# Designing an antibody Fv against a TACK group protein

The target is a polymerase nucleotidyl transferase domain-containing protein from the TACK group.

Target sequence: MVNYDYLIKDARMRQDVFKKLDKYLRIIKEVVRSIDPDAEVYLFGSVAENRYALSSDIDVLVITNADPGIVLEKLWRAGIGPPFEVHIRMPNELVYYERFSN

Starting Fv, numbered sequentially along each chain: VH: EVQLVQSGAEVKKPGSSVKVSCKASGGDFDDYAISWVRQAPGQGLEWMGGILPYIDKTNYAQKFQGRVTITADESTSTAYMELSSLRSEDTAVYYCARGLITDLPNLDSWGQGTLVTVSS VL: NFMLTQPHSVSESPGKTVTISCTRSSGSITSDDVYWYQQRPGSAPTTVIYKNNKRPSGVPDRFSGSIDSSSNSASLTISGLKTEDEADYYCQSPDSSSNNLVFGGGTKLTVL

Predicted starting complex, target first:
């Protein structure tokens, strides 16, 4: 049996995150750059292309030499969790990801 | 640099509620969390809960779950802690304290404290 | 879901060195950073050590922090004790699964 209470709570949480997206992105940048001042942060996927729905993940690419485990842990402590999907890559891997527009 | 100024002392009856305010000045209210920590007379520090104000995300210690509500108003740079169903053992100094988003567990600035006395 | 245990009190003479322990009851002390606070009578606490062993600006270098994974503990060491160091000292560590903060019970330092 599907738990409809969970689905309703998830949809409300996702709606709040999308309304505050610019604040969340600022938190991500600040936390990441506190670990690696040279890190780059990009939004990509359907959210970056302005084609998203509430069920969409918010894909974030972090380019850094810092340890991915440390970056993800600090982001989690700062409130960065679902619907965000954070991808940690080294600078030499940037060629595999499209530039994020919009 | 950052100053946290709390509301004044309160005397409350058992069963009532108290709401303590914590106004931040200096710094950017978007850059930190506010924690609430209490200290009963002659006792140690006890973390009650905290909030990330501009994303409105709260955490509460299990002991206070259901009795404490922490809120924030970004427009006034003010956090609030409300404790309900007060008992005599809730008599304590209540502190607000700040943790920067870059090192949240470090409570690097504290308010002056608010004495709440619960007596009949 | 862990506790931090500190000695209730310690005392030592001016100019000497004291160490205050902070033992974690479950999980590894190395799982989360440890923070140390000084609280003088009638005052709010202030940070003296953050991230295990770092000092905020203005804290003398005679304050130091360390981690001992074999005893599952952290320590605050104060060398060259001064009468002004007489205070209560608390360790604190976050619970990595919940973002809750856990305080030790506190240690009263008396400088005789």
């Amino acid at each position: 049996m599907v738990n409809y209470d969970y689905l309703i709570k998830d949809a409300r949480m996702r709606q709040d995150v999308f309304k505050k997206l610019d604040k969340y992105l600022r938190i991500i940048k600040e936390v990441v750059r506190s670990i690696d001042p040279d890190a780059e942060v990009y939004l990509f996927g359907s959210v970056a292309e302005n084609r998203y729905a509430l069920s969409s993940d918010i894909d974030v690419l972090v380019i850094t030499n810092a340890d991915p485990g440390i970056v993800l842990e600090k982001l989690w402590r700062a409130g960065i969790g679902p619907p965000f999907e954070v991808h940690i890559r080294m600078p030499n891997e940037l060629v595999y990801y499209e530039r994020f527009s919009n | 640099e950052v100053q946290l100024v709390q509301s004044g002392a309160e005397v409350k009856k058992p069963g009532s509620s108290v709401k303590v305010s914590c106004k931040a000045s200096g710094g950017d209210f978007d850059d930190y969390a506010i924690s609430w920590v209490r200290q009963a007379p002659g006792q140690g520090l006890e973390w009650m809960g905290g909030i990330l104000p501009y994303i409105d995300k709260t955490n509460y210690a299990q002991k206070f779950q259901g009795r404490v509500t922490i809120t924030a108003d970004e427009s006034t740079s003010t956090a609030y802690m409300e404790l309900s169903s007060l008992r005599s053992e809730d008599t304590a100094v209540y502190y607000c304290a700040r943790g920067l988003i870059t090192d949240l567990p470090n409570l690097d600035s504290w308010g002056q404290g608010t004495l709440v006395t619960v007596s009949s | 879901n862990f506790m931090l245990t500190q000695p209730h009190s310690v005392s030592e003479s001016p100019g000497k060195t004291v160490t205050i322990s902070c033992t974690r009851s479950s999980g590894s002390i190395t799982s989360d950073d440890v923070y140390w606070y000084q609280q003088r009578p009638g005052s709010a606490p202030t940070t003296v050590i953050y991230k295990n062993n770092k000092r905020p600006s203005g804290v003398p270098d005679r304050f130091s922090g360390s981690i001992d994974s074999s005893s599952n503990s952290a320590s605050l060491t104060i060398s060259g004790l001064k009468t002004e160091d007489e205070a209560d000292y608390y360790c604190q560590s976050p619970d990595s699964s919940s973002n809750n903060l856990v305080f030790g019970g506190g240690t009263k330092l008396t400088v005789l």

Every structure and binding outcome here is computed, and none comes from a measurement.

## The heavy-chain loops and the target's helices

Round 1. Is predicted binding enhanced by heavy-chain p.Ile55Asp and p.Ile101Leu?

Prediction: No, it is diminished, and the starting design remains the current lead.

Heavy-chain Ile55 rests against target Tyr24 and Gly79, while heavy-chain Ile101 meets target Ile27, Glu30 and Ala78. The variant cannot be placed reliably on the target, and the effects of the new charge and the altered branching cannot be separated.

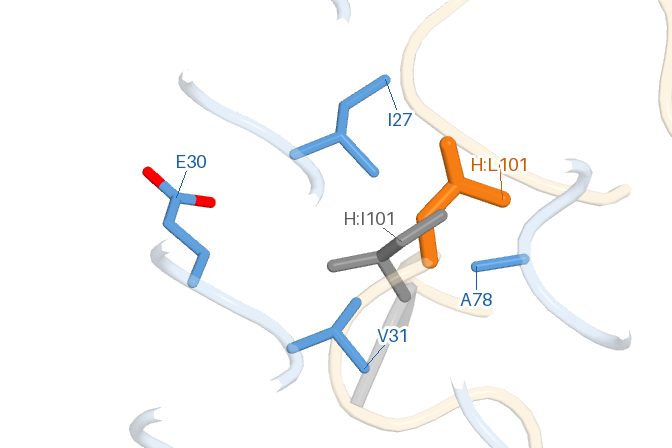
Heavy-chain p.Ile101Leu, with the old side chain in gray, the new one in orange, and target Ile27, Glu30, Val31 and Ala78 in blue. These views use one predicted model apiece and draw its polar contacts as dashes; the discussion ignores those that don't recur across predictions.

Round 2. If we introduce heavy-chain p.Asp31Ser and p.Pro105Asn with light-chain p.Pro94Phe, should we expect the binder to improve?

Prediction: No, expect a decline.

Heavy-chain Asp31 lies near the like charge of target Glu30, so serine might relieve repulsion. Heavy-chain Pro105 has no consistent target contact, and light-chain Pro94 leans on target Arg77. With no dependable pose for the variant, the contacts leave the decline unexplained.

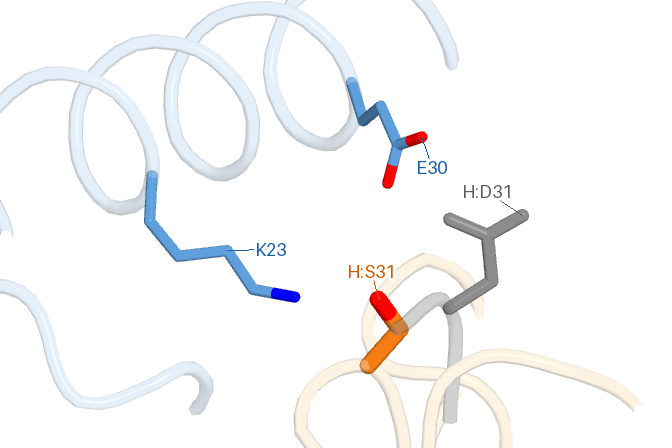
Heavy-chain p.Asp31Ser with target Lys23 and Glu30.

Round 3. What happens to binding if we go with heavy-chain p.Leu52Ile and p.Asp103Gly?

Prediction: Binding is expected to weaken.

Heavy-chain Leu52 sits against target Ala78, whereas heavy-chain Asp103 has no steady partner on the target. Isoleucine branches closer to the backbone and glycine can loosen a loop. Either might disturb the fit, but the variant's placement is uncertain.

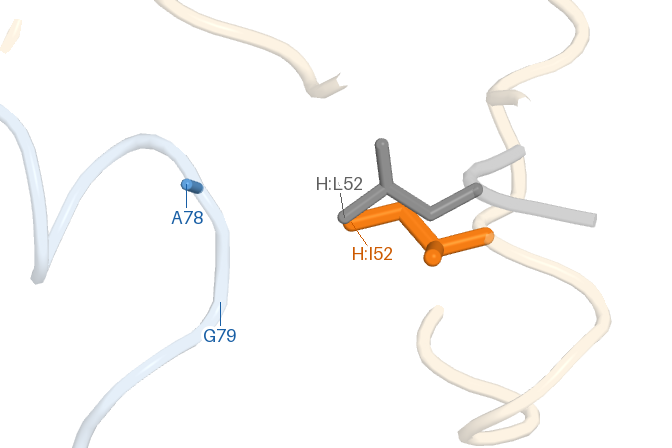
Heavy-chain p.Leu52Ile with target Ala78 and Gly79.

Round 4. How does the variant with heavy-chain p.Leu52Phe and p.Ile101Gln compare with the current lead in predicted affinity?

Prediction: It falls short.

Both original side chains touch target Ala78. A bulky ring or a polar amide may suit this nonpolar spot poorly, though no reliable complex emerges to show how.

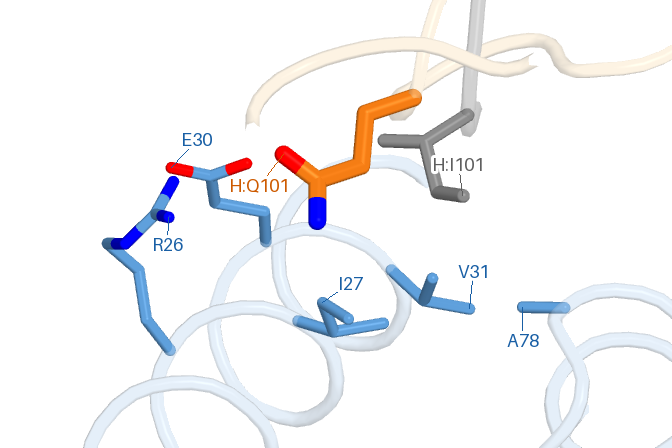
Heavy-chain p.Ile101Gln with target Arg26, Ile27, Glu30, Val31 and Ala78.

Round 5. Is predicted binding enhanced by heavy-chain p.Ile101Lys alone?

Prediction: No, it is diminished.

Lysine could in principle pair with target Glu30, but the variant has no convincing pose. The original isoleucine also covers target Ile27 and Ala78, and putting a charge against these nonpolar residues probably costs more than such a pairing would repay.

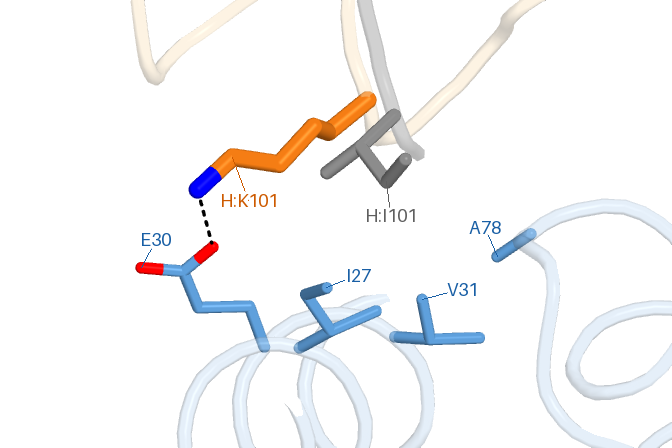
Heavy-chain p.Ile101Lys with target Ile27, Glu30, Val31 and Ala78.

Round 6. Should we expect improvement from heavy-chain p.Asp30Gln and p.Asp31Lys?

Prediction: No, expect a decline, so the starting design still leads.

Heavy-chain Asp30 grazes target Arg26, and heavy-chain Asp31 is near target Glu30. The new contacts are uncertain. Because this target helix carries Lys23 as well as Arg26, a more positive loop may trade one repulsion for another.

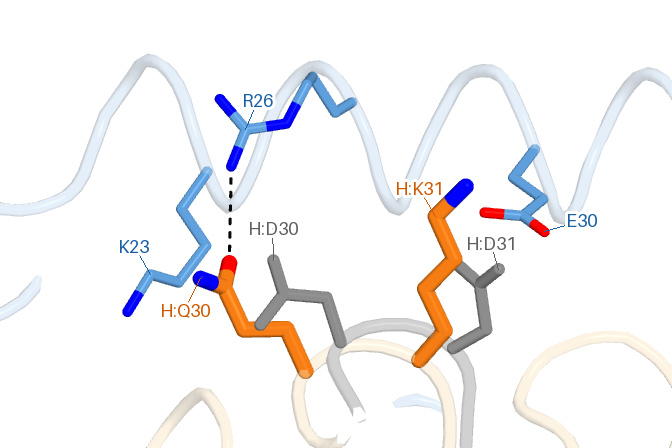
Heavy-chain p.Asp30Gln and p.Asp31Lys with target Lys23, Arg26 and Glu30.

## CDR-H2 and its neighboring loops

Round 7. What happens to binding with heavy-chain p.Tyr54Ser and light-chain p.Pro94Tyr?

Prediction: It improves, and this variant becomes the current lead.

Heavy-chain Ser54 only brushes target Lys20, Lys23 and Ile27, giving up the tyrosine's packing against Lys23 and Ile27. Light-chain Tyr94 takes the proline's place against target Arg77, where an aromatic face may suit the flat, positive guanidinium group.

Elsewhere, heavy-chain Asp28 gains a salt bridge to target Arg26, and light-chain Asn99 loses its hold on target Arg77. Neither mutation is tested alone, so neither can take the credit.

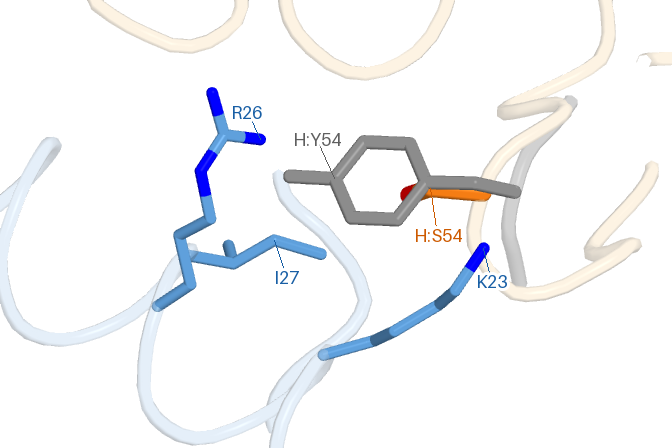
Heavy-chain p.Tyr54Ser with target Lys23, Arg26 and Ile27.

Round 8. How does the heavy-chain p.Ile55Asn variant compare with the current lead in predicted affinity?

Prediction: It falls far short and is set aside.

In the current lead, heavy-chain Ile55 lies against target Tyr24 and Ile27, and its backbone hydrogen-bonds to target Lys20. The variant has no trustworthy pose. With only a small serine next door, isoleucine may supply nonpolar cover that this loop cannot spare.

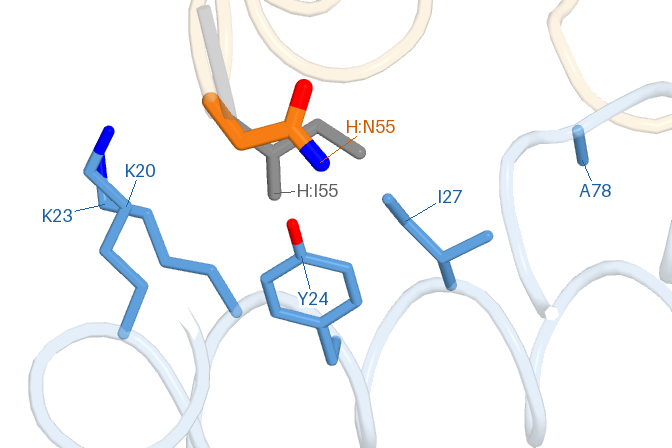
Heavy-chain p.Ile55Asn, overlaid on the earlier design's pose, with target Lys20, Lys23, Tyr24, Ile27 and Ala78.

Round 9. Is predicted binding enhanced by heavy-chain p.Leu52Val and p.Ser54Tyr?

Prediction: Yes, it is enhanced, and both mutations carry forward.

The shorter heavy-chain Val52 scarcely reaches target Ala78. Heavy-chain Tyr54, however, replaces serine's glancing contacts with packing against target Lys23, Arg26 and Ile27. It also hydrogen-bonds to that arginine and, through its backbone, to that lysine.

Other heavy-chain contacts shift: Thr102 reaches target Val31 and the Leu104 backbone bonds to target Arg77, while Asp30 loses a salt bridge to target Lys23. The gains plausibly outweigh the lost contacts.

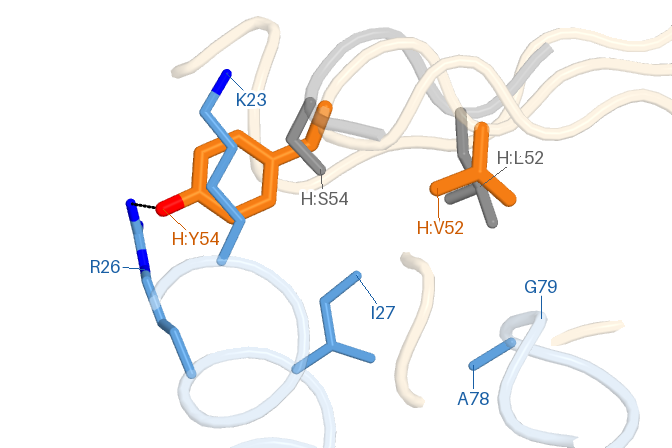
Heavy-chain p.Ser54Tyr and p.Leu52Val with target Lys23, Arg26, Ile27, Ala78 and Gly79.

Round 10. If we introduce heavy-chain p.Asp28Gly, p.Ile55Asn and p.Pro105Asp, should we expect the binder to improve?

Prediction: Yes, improvement is expected, and all three join the current lead.

Heavy-chain Gly28 gives up the salt bridge to target Arg26, while heavy-chain Asp105 forms one with target Arg77, which proline only grazed. Heavy-chain Asn55 keeps the isoleucine's contact with target Tyr24 and trades the rest for a hydrogen bond to the target Gly79 backbone. Heavy-chain Asp30 again pairs with target Lys23.

The same asparagine fares badly in round 8. Heavy-chain Tyr54 may now provide the missing cover, or the accompanying mutations may offset a cost.

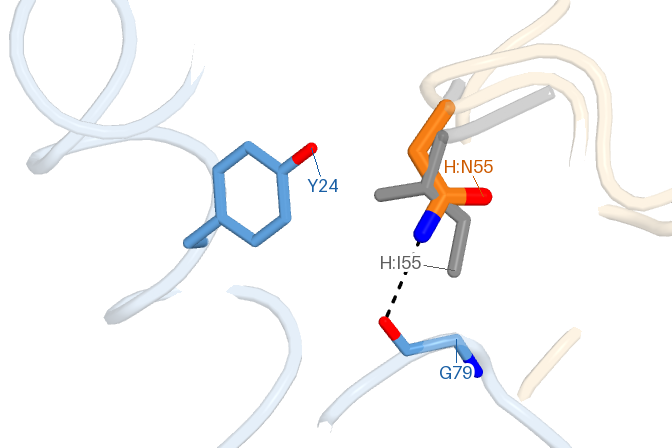
Heavy-chain p.Ile55Asn, with the earlier binder overlaid on the variant's pose, beside target Tyr24 and Gly79.

Round 11. What happens to binding if we go with heavy-chain p.Val52Leu?

Prediction: It improves, and the current lead takes up the leucine.

Valine only skims target Arg77 and Ala78, whereas leucine settles against Ala78, suggesting that its extra reach matters. Heavy-chain Tyr54 and Lys57 gain hydrogen bonds to the target backbone at Gly79 and Trp76, respectively. Heavy-chain Ile101 regains contact with target Ile27, although heavy-chain Asn55 leaves target Tyr24.

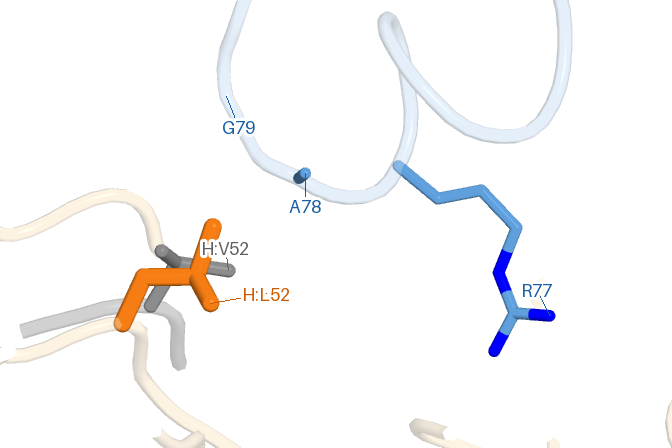
Heavy-chain p.Val52Leu with target Arg77, Ala78 and Gly79.

## Around target Arg77 and Ala78

Round 12. How does the variant with heavy-chain p.Leu52Tyr and light-chain p.Tyr94Leu compare with the current lead in predicted affinity?

Prediction: It falls far short.

Heavy-chain Tyr52 still meets target Ala78 and adds hydrogen bonds to target Arg77, which light-chain Leu94 also touches. However, heavy-chain Asn55 and Lys57 lose their bonds to the target backbone. The larger heavy-chain residue may displace its neighbors, or the light-chain ring may be missed. Added hydrogen bonds do not guarantee a better interface.

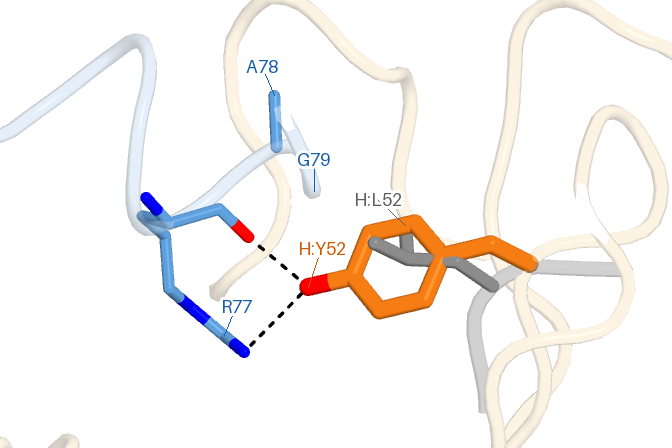
Heavy-chain p.Leu52Tyr with target Arg77, Ala78 and Gly79.

Round 13. Is predicted binding enhanced by heavy-chain p.Tyr54Phe and p.Leu104Ser?

Prediction: No, it is diminished.

Heavy-chain Phe54 still covers target Lys23, Tyr24 and Ile27, but lacks the hydroxyl that bonds to the target backbone at Ala78 and Gly79. Heavy-chain Ser104 exchanges leucine's packing against target Arg77 for a hydrogen bond. Either loss could account for the decline.

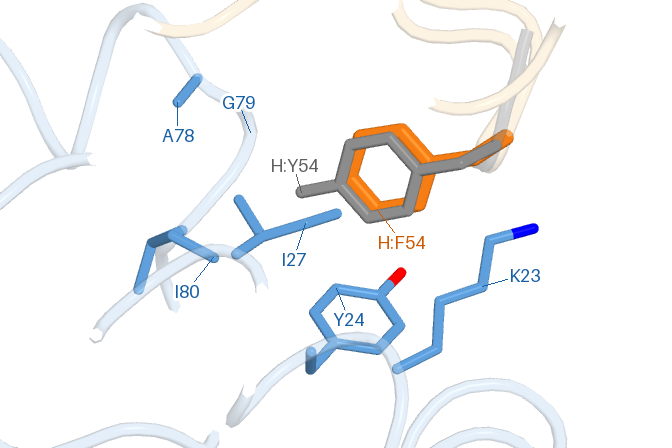
Heavy-chain p.Tyr54Phe with target Lys23, Tyr24, Ile27, Ala78, Gly79 and Ile80.

Round 14. Should we expect improvement from light-chain p.Tyr94Asp and p.Leu101Trp?

Prediction: No, expect a steep decline.

Light-chain Asp94 forms a salt bridge with target Arg77 in place of the tyrosine's packing. Light-chain Trp101, like the leucine, hardly touches that arginine, and light-chain Asn99 loses contact with target Trp76. The charge pair may be a poor substitute for the ring, or tryptophan may distort the loop.

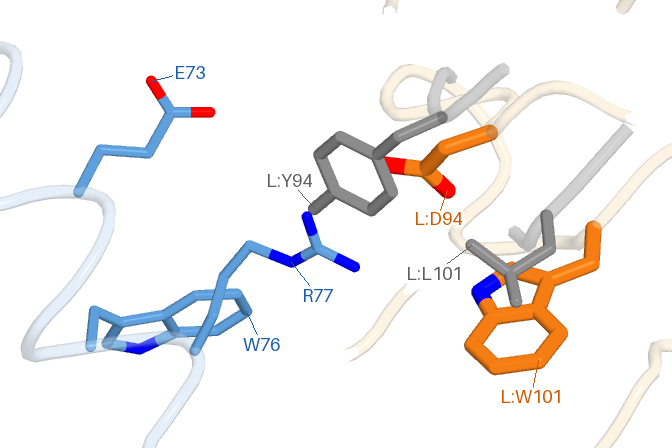
Light-chain p.Tyr94Asp and p.Leu101Trp with target Glu73, Trp76 and Arg77.

Round 15. What happens to binding with heavy-chain p.Leu52Asn and light-chain p.Tyr94Gln?

Prediction: Binding is expected to become much weaker.

Polar amides replace the leucine against target Ala78 and the tyrosine against target Arg77. Lost nonpolar surface is a plausible cause, although the variant's pose is too uncertain to confirm it.

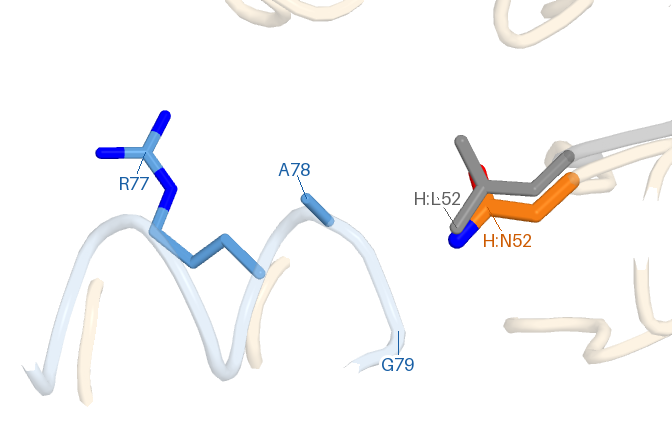
Heavy-chain p.Leu52Asn with target Arg77, Ala78 and Gly79.

Round 16. How does the variant with heavy-chain p.Ile101Pro and p.Asp105Pro compare with the current lead in predicted affinity?

Prediction: It falls far short.

The mutations remove the isoleucine covering target Ile27 and Ala78 and the aspartate paired with target Arg77. Prolines also restrict the backbone and may reshape CDR-H3, but no reliable pose is available to inspect.

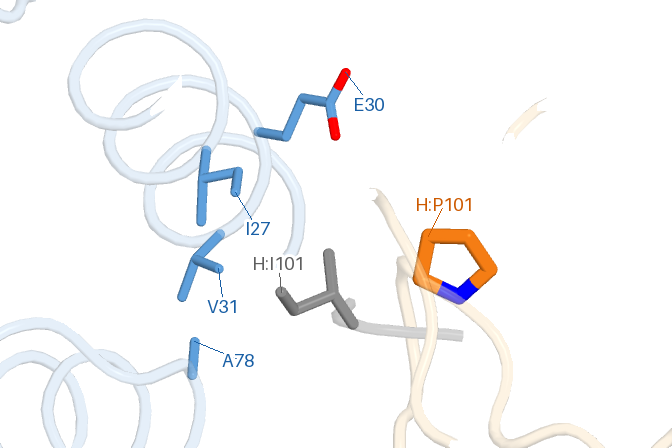
Heavy-chain p.Ile101Pro, overlaid on the earlier design's pose, with target Ile27, Glu30, Val31 and Ala78.

## The whole interface

The best design is the lead from round 11, predicted to bind far better than the start and modelled with a confident interface. It differs from the start by heavy-chain p.Asp28Gly, p.Ile55Asn and p.Pro105Asp, and light-chain p.Pro94Tyr.

Best design: VH: EVQLVQSGAEVKKPGSSVKVSCKASGGGFDDYAISWVRQAPGQGLEWMGGILPYNDKTNYAQKFQGRVTITADESTSTAYMELSSLRSEDTAVYYCARGLITDLDNLDSWGQGTLVTVSS VL: NFMLTQPHSVSESPGKTVTISCTRSSGSITSDDVYWYQQRPGSAPTTVIYKNNKRPSGVPDRFSGSIDSSSNSASLTISGLKTEDEADYYCQSYDSSSNNLVFGGGTKLTVL

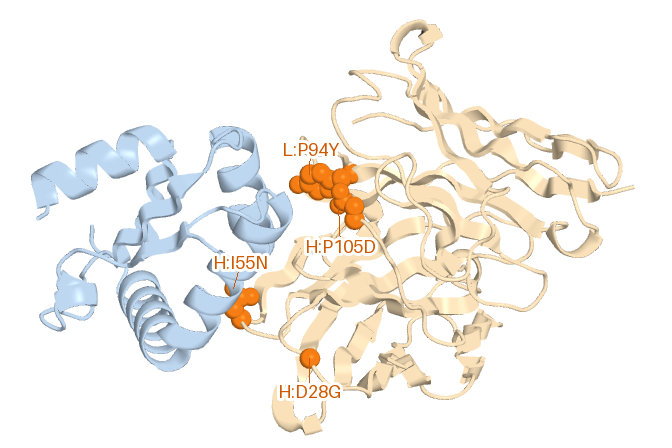
The whole final complex, with the target in pale blue, the binder in pale orange, and side chains that differ from the start as orange spheres.

The predictions favor aliphatic side chains over the target's nonpolar patch: heavy-chain Leu52 on target Ala78, and heavy-chain Ile101 on target Ile27 and Ala78. Single mutations support leucine over valine at the first position and isoleucine over lysine at the second.

Other preferences rest on combined mutations and modelled contacts. Heavy-chain Tyr54 offers a ring to target Lys23, Tyr24 and Ile27 and a hydroxyl to the target backbone, which heavy-chain Asn55 and Lys57 also engage. Target Arg77 is best served by packing from light-chain Tyr94 and heavy-chain Leu104, with negative charge from heavy-chain Asp105. Acidic heavy-chain Asp30, Asp31 and framework Glu74 complement the target's basic patch of Lys20, Lys23 and Arg26.

The predictions disfavor lysine at heavy-chain position 101, and heavy-chain Asn55 when its neighbor is Ser54. With less certainty, they also argue against aromatic or polar residues at heavy-chain position 52, a more positive CDR-H1, added prolines in CDR-H3, and giving up the packing around target Arg77 for a polar contact.